Antibody Fv variants against a glyoxalase-family protein

The target is glyoxalase/bleomycin resistance protein/dioxygenase from Alphaproteobacteria.

Target sequence: MILELHHIQLAMPEGEEQAARTFYCDVLGLCEVDKPEELRSRGGAWFESGSVKVHLGVETPFAPAKKAHPAFRVEKLDRAIAALQSRGIGFRFDTDLPGVRRIYVSDPFGNRIELLELI

Starting Fv, with heavy (H:) and light (L:) chains each numbered sequentially: VH: QLQLQESGPGLVKPSETLTLTCTVSGGSVSAGGVMWVWIRQPPGKGLEWIGHIFKGGNTYYNPSLKSRVTVSVDTSKNQFSLKLNSVAATDTALYYCARADLLDDLFAFDIWGQGTLVTVSS VL: QSALTQPASVSGSPGQSITISCTGTSSDKVREEYVSWYQQHPGKAPELMIYKVNKRPSGVSDRFSGSKSGNTASLTISGLQAEDEADYYCSSLDNNGNYVFGGGTKLTVL

Structure prediction before any mutation:
């Protein structure tokens, strides 16, 4: 039935595409891709790296989800932490899971993002 | 070989601002992935992390001191600095500058200055 | 009170091994995988001896080793020598990435 996760949809405020690029490209290392022309007037932005596909869509009124979040696997959590610190981006450790180290970070809009390393 | 040297006044009056400077030699204050750190030690007591800064000006501060502390970098002089506002007798301490190299996954302070004693007294 | 607890003092005789403990509080306040250890002789700056639990920087004697079990990290000094007499501090990150230090342990070589 389900084969794989194709993409994740997150919400963003209207007109904040540059803040999204700064976080998802410059901090997380994704690449912006063109939206289909039929969808461009809706605003937002799409970001990809390999099989990782993140869609930021405009939602009005905007409010970030408090608990719902994507989890992205990273190769080395310590390197991700260093990159966040060097850019002044706050993060928080939480209880590890069996075989997993993880942190939480907020995107510019308050969306909760989990970054994790498999041990 | 990288070396750190603290400089500043030995005596500061209560309610005034303490300013200390750390001079970096044998390396660059602009090195990527390096954290430039201030740590203090009251006489006869333990160590306290004050805060740190990266080359881009991003700072982290001890929450207990955050309202009074500013750390800054001066790339033209290869220095970083500490300002501590509104000092009191409890701010009397030996002040150290230090660094951590996060590119080596260190997350610890591997190079320290000699320390400079600052006394807060009228 | 510190988030990291150390004994106030420990002692040992030359040639023996001693262990200094560093225990986080019973909450998720401190990340034990980032524990580091510093040696401080009187009148001197601290020197890094161990980082990330069990790693030694270049130039530190292999008589110094580190380990952890649960929320407790340990520094072990084997082949104890007179120059090992010093204050020892553990340090780590809290859950927000802030640095915390233990209260320090005075090692006396008898």

Nothing here rests on measurement; every structure and outcome is a computed prediction.

Q: Does H:F107N confer improved recognition of the target?

A: No, predicted recognition is far worse than for the starting Fv. H:F107, in CDR-H3, rests against target D78 and I81, and the mutant cannot be placed reliably on the target. A small polar amide probably makes a poor substitute for that ring.

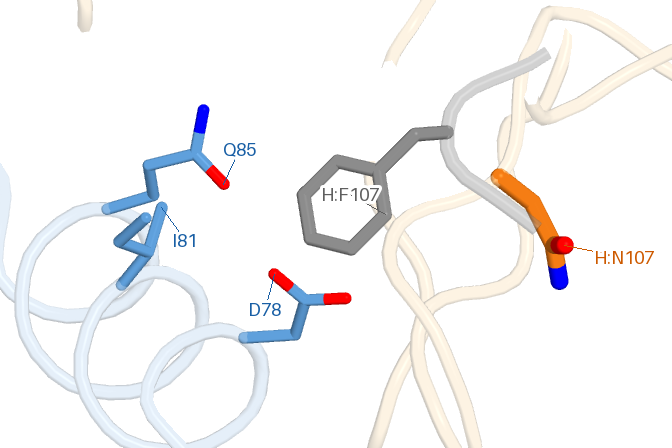
H:F107N with target D78, I81 and Q85, showing the old side chain in gray, the new one in orange and target residues in blue. Dashes in these pictures mark polar contacts in a single prediction; the description keeps to bonds found in a majority of the models.

Q: Is the H:F54L mutant expected to bind less well than the working design, still the starting Fv?

A: Yes, much weaker binding is predicted. H:F54, in CDR-H2, lies against target Q85 and S86. Leucine yields no trustworthy model of the complex, which suggests that being hydrophobic is not enough here.

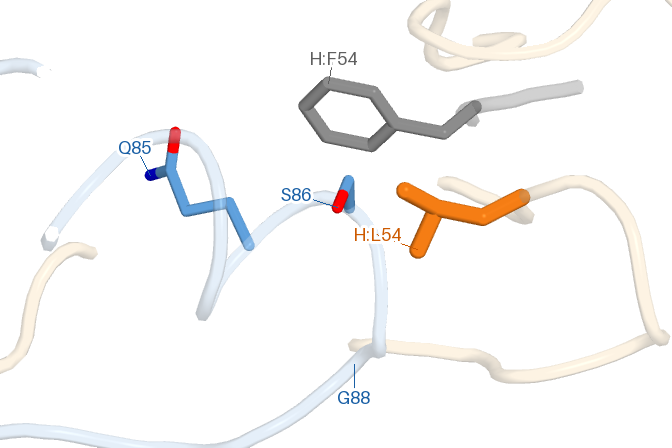
H:F54L with target Q85, S86 and G88.

Q: Compare the L:G97L mutant with the working design: which is predicted to bind more tightly?

A: The working design, by a wide margin. L:G97, in CDR-L3, only grazes target Q85 and F91, and with leucine the binding mode becomes uncertain. The loop may lack room for a side chain or need glycine's backbone freedom.

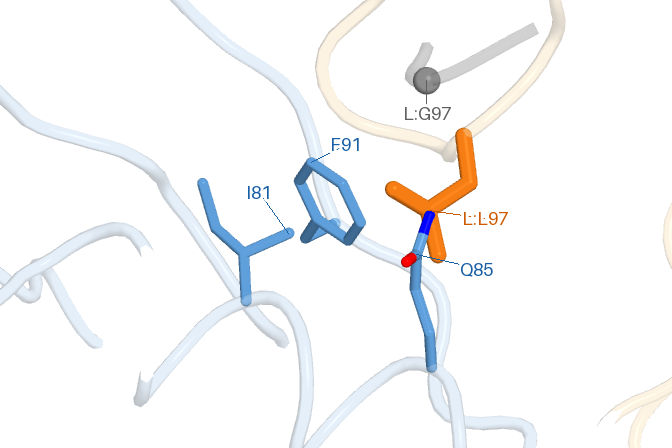
L:G97L, laid onto the earlier design's pose, with target I81, Q85 and F91.

Q: Should H:F54S be considered a gain-of-binding mutation?

A: Yes, the predicted gain is large, and this mutant becomes the working design. Serine gives up the ring's contact with target Q85, but still touches target S86 and hydrogen-bonds to its backbone, a bond H:N58 no longer makes. H:M35 takes over from H:Y60 against target Q85, while H:L102 and H:D105 reach target S86 and D78, respectively. Since leucine fares badly here, the benefit plausibly comes from small size and a hydroxyl that can engage the backbone.

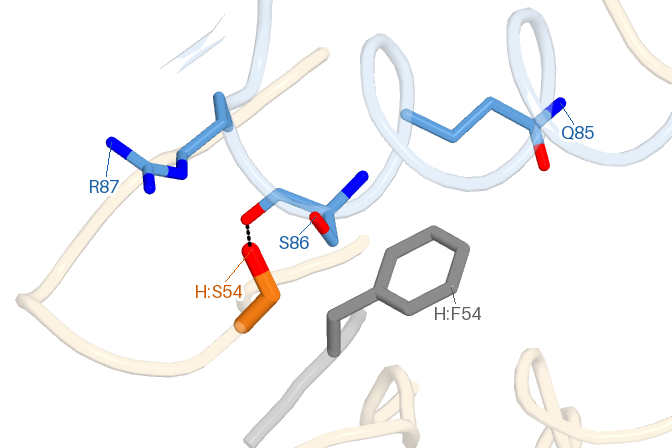
H:F54S with target Q85, S86 and R87.

Q: What consequence does H:D105H have for binding?

A: Predicted binding becomes weaker. H:D105, in CDR-H3, sits against target D78 and R79, whereas histidine makes no lasting contact. New contacts from H:L106 and the L:G97 backbone come with losses that include the hydrogen bond from L:Y99 to target Q85. A short acidic side chain may be a better neighbour for positively charged target R79.

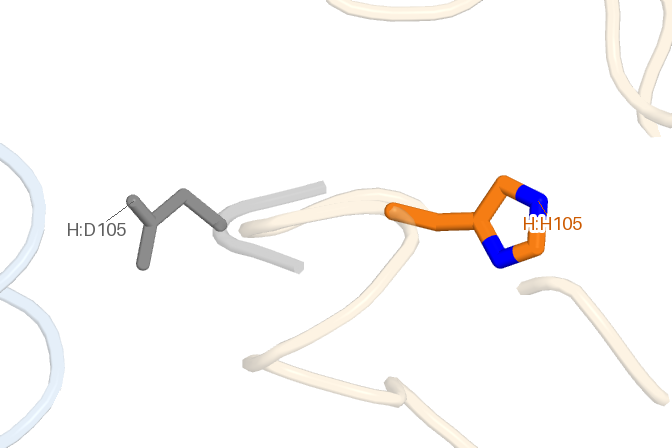
H:D105H, with the old binder laid onto the new pose and no target residue near enough to draw.

Q: Does L:R31Y bring about stronger predicted binding than that of the working design?

A: No, modelled binding weakens. L:R31, in CDR-L1, leans on target F93 and forms a salt bridge with target D96. Tyrosine keeps neither contact, and L:N95 also stops packing against target F93. A new salt bridge from H:D105 to target R79 and a contact from L:L93 to target F93 apparently do not compensate.

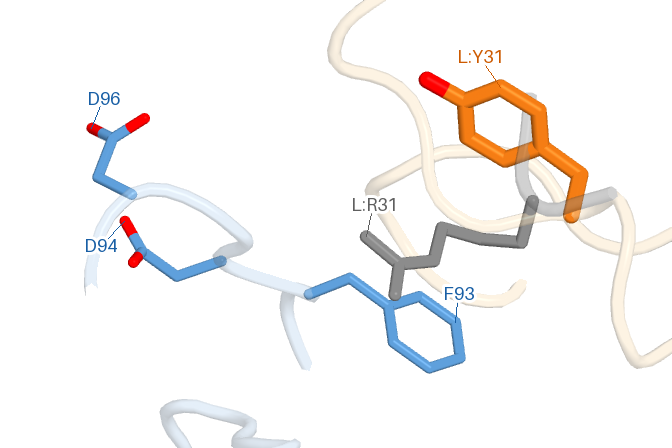
L:R31Y with target F93, D94 and D96.

Q: Does H:F107N confer improved recognition now that H:F54S is present?

A: No, predicted recognition again worsens, though less sharply. In this background the ring spans target D78, I81, A82 and Q85, along one face of a helix. Asparagine offers only a hydrogen bond to target Q85, which seems a poor trade for broad packing.

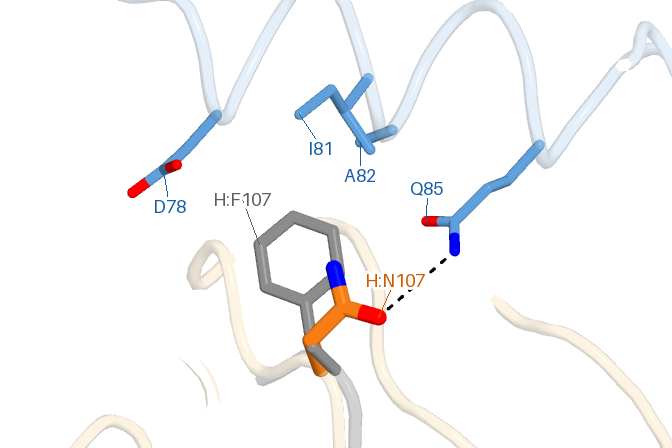
H:F107N with target D78, I81, A82 and Q85.

Q: Would the L:G97A mutant be expected to bind less well than the working design?

A: Yes, weaker binding is expected. Alanine turns glycine's glancing contact with target F91 into packing, but among the accompanying shifts H:L102 leaves target A82 and L:Y99 stops packing against target Q85. Together with the leucine mutant, this suggests that even a methyl group disturbs the loop's fit.

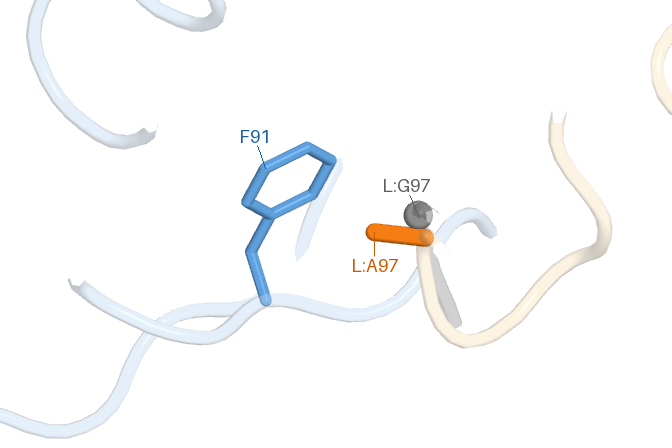
L:G97A with target F91.

Q: Compare the H:N58F mutant with the working design: which is predicted to bind more tightly?

A: The mutant, so H:N58F is carried forward alongside H:F54S. Both side chains at this CDR-H2 position lie against target R87, and elsewhere L:N95 loses its packing with target F93. An aromatic ring may cover arginine's long side chain better than an amide does, but the contacts alone do not explain the gain.

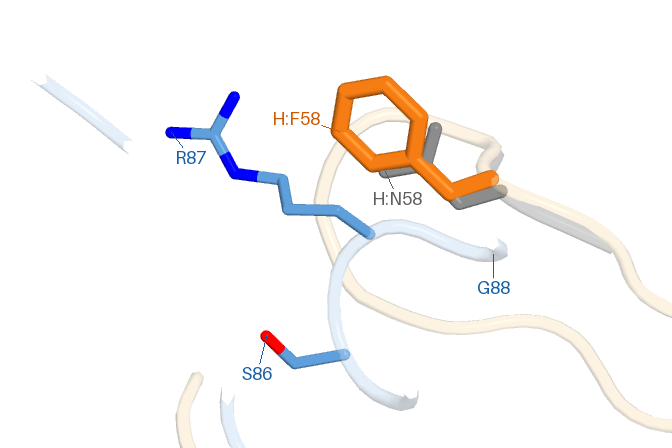
H:N58F with target S86, R87 and G88.

Q: Should L:Y99K be considered a gain-of-binding mutation?

A: No, a large loss is predicted. L:Y99, in CDR-L3, both packs against and hydrogen-bonds to target Q85. Lysine finds no stable partner, and H:D105 loses its packing with target D78 and R79. A flexible, charged chain probably cannot hold the glutamine as a rigid ring with a hydroxyl does.

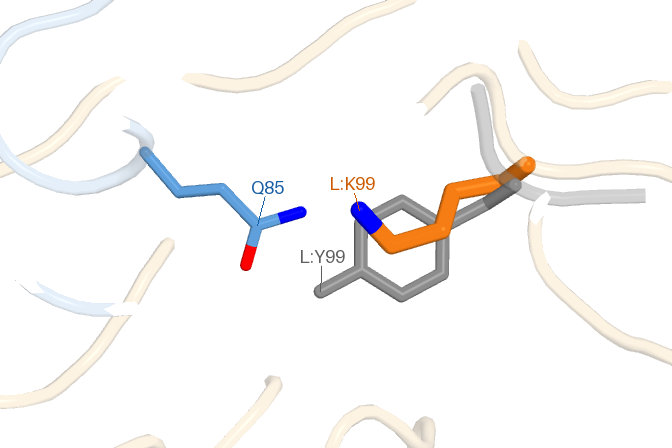
L:Y99K with target Q85.

Q: What consequence does L:Y34W have for binding?

A: Computed binding becomes much weaker. L:Y34, in CDR-L1, hydrogen-bonds to target D78 and R101 and nestles against target D78 and F93. Tryptophan holds on to target D78 and reaches I81, but loses F93 and R101. The L:R31 salt bridge and the L:Y99 hydrogen bond also disappear, so the bulkier ring, which lacks a hydroxyl, may unsettle the wider interface.

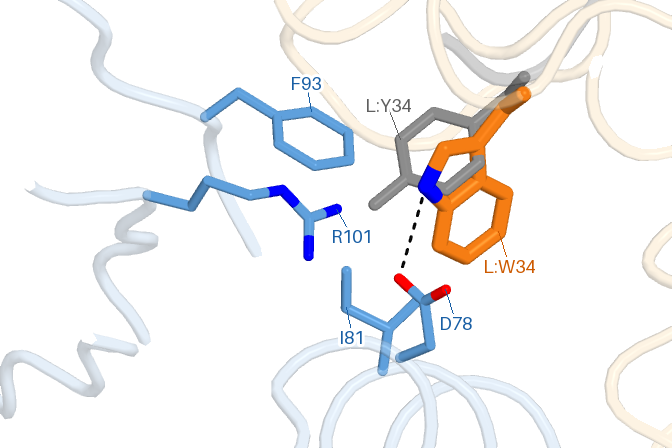
L:Y34W with target D78, I81, F93 and R101.

Q: Does H:F58P bring about stronger modelled binding than that of the working design?

A: No, binding is predicted to weaken. Proline touches target R87 just as phenylalanine does, so the contacts leave the cause open. Its smaller surface or constrained backbone could be responsible.

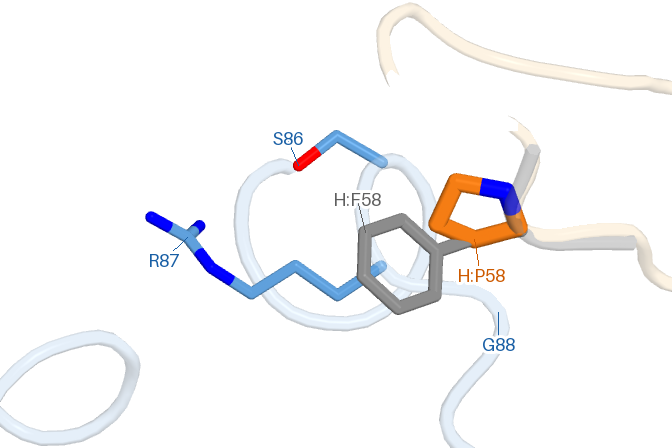
H:F58P with target S86, R87 and G88.

Q: Does L:R31S confer improved recognition of the target?

A: No; predicted recognition is about the same, and the working design keeps arginine. Serine loses the salt bridge with target D96 but stays against target F93, where L:N95 regains its packing. Tyrosine loses both of arginine's contacts and fares worse, so touching target F93 appears to matter more than the charge pair.

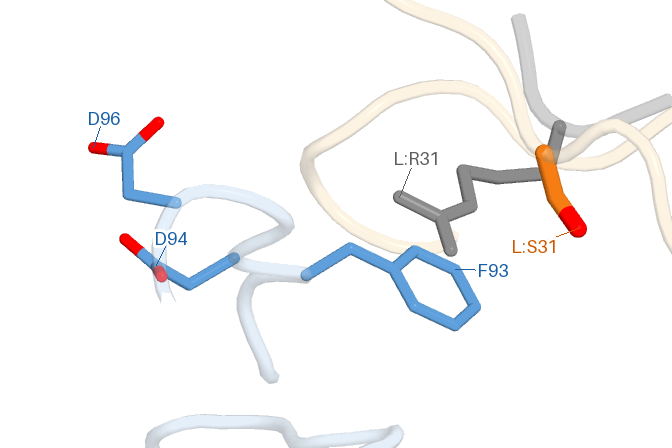
L:R31S with target F93, D94 and D96.

Q: Is the L:Y99R mutant expected to bind less well than the working design?

A: Yes, far weaker binding is predicted. Like lysine, arginine retains neither the packing nor the hydrogen bond with target Q85, and H:Y60 also parts from target G90. Long basic side chains seem ill suited to this site, even though they can donate hydrogen bonds.

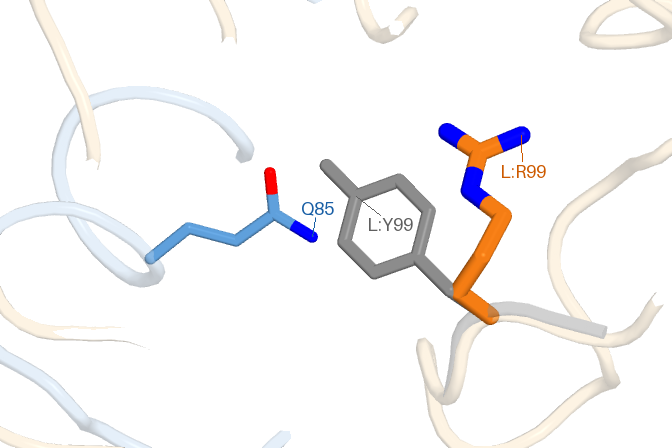
L:Y99R with target Q85.

Q: Compare the H:D101S mutant with the working design: which is predicted to bind more tightly?

A: The mutant, which becomes the working design. Neither residue at this CDR-H3 position makes lasting contact with the target, so the effect is presumably indirect, through loop shape or the removal of a negative charge. H:L106 replaces H:D105 and H:F107 against target D78, and L:E32 gains a salt bridge with target R101. Less helpfully, H:L102 leaves target S86 and L:E33 approaches the like charge of target D78.

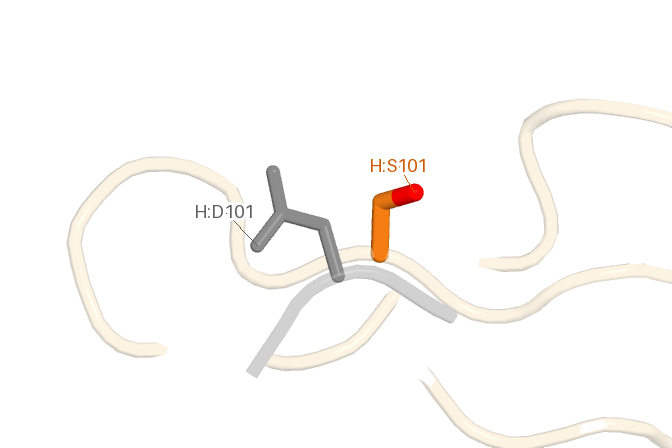
H:D101S, with no target residue near enough to draw.

The best design overall is H:F54S+H:N58F+H:D101S, which has a confidently modelled interface and is predicted to bind far better than the starting Fv.

Its sequence: VH: QLQLQESGPGLVKPSETLTLTCTVSGGSVSAGGVMWVWIRQPPGKGLEWIGHISKGGFTYYNPSLKSRVTVSVDTSKNQFSLKLNSVAATDTALYYCARASLLDDLFAFDIWGQGTLVTVSS VL: QSALTQPASVSGSPGQSITISCTGTSSDKVREEYVSWYQQHPGKAPELMIYKVNKRPSGVSDRFSGSKSGNTASLTISGLQAEDEADYYCSSLDNNGNYVFGGGTKLTVL

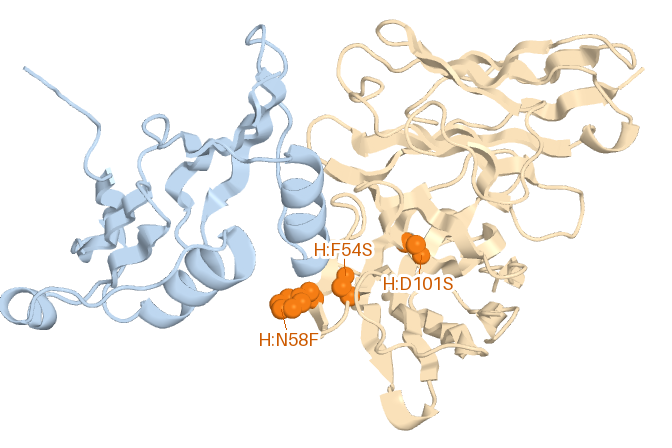
The whole final complex, with the target pale blue, the binder pale orange and the side chains that differ from the start as orange spheres.

The predictions favor a binder that covers the target helix from D78 to R87 and reaches nearby F93, largely with aromatic side chains. In the final model H:F107 lies on target A82 and Q85, H:F58 meets target R87, L:Y99 hydrogen-bonds to target Q85, and L:Y34 spans target D78, I81 and F93.

Elsewhere they favor small residues: H:S54 to bond with the backbone of target S86, L:G97 within CDR-L3, and H:S101 rather than aspartate away from direct contact. Serine can stand in for L:R31, apparently because it stays against target F93.

The changes to avoid, on these predictions, are a bulky hydrophobic residue for H:S54, proline for H:F58, histidine for H:D105, asparagine for H:F107, tyrosine for L:R31, tryptophan for L:Y34, added bulk at L:G97 and a basic residue for L:Y99.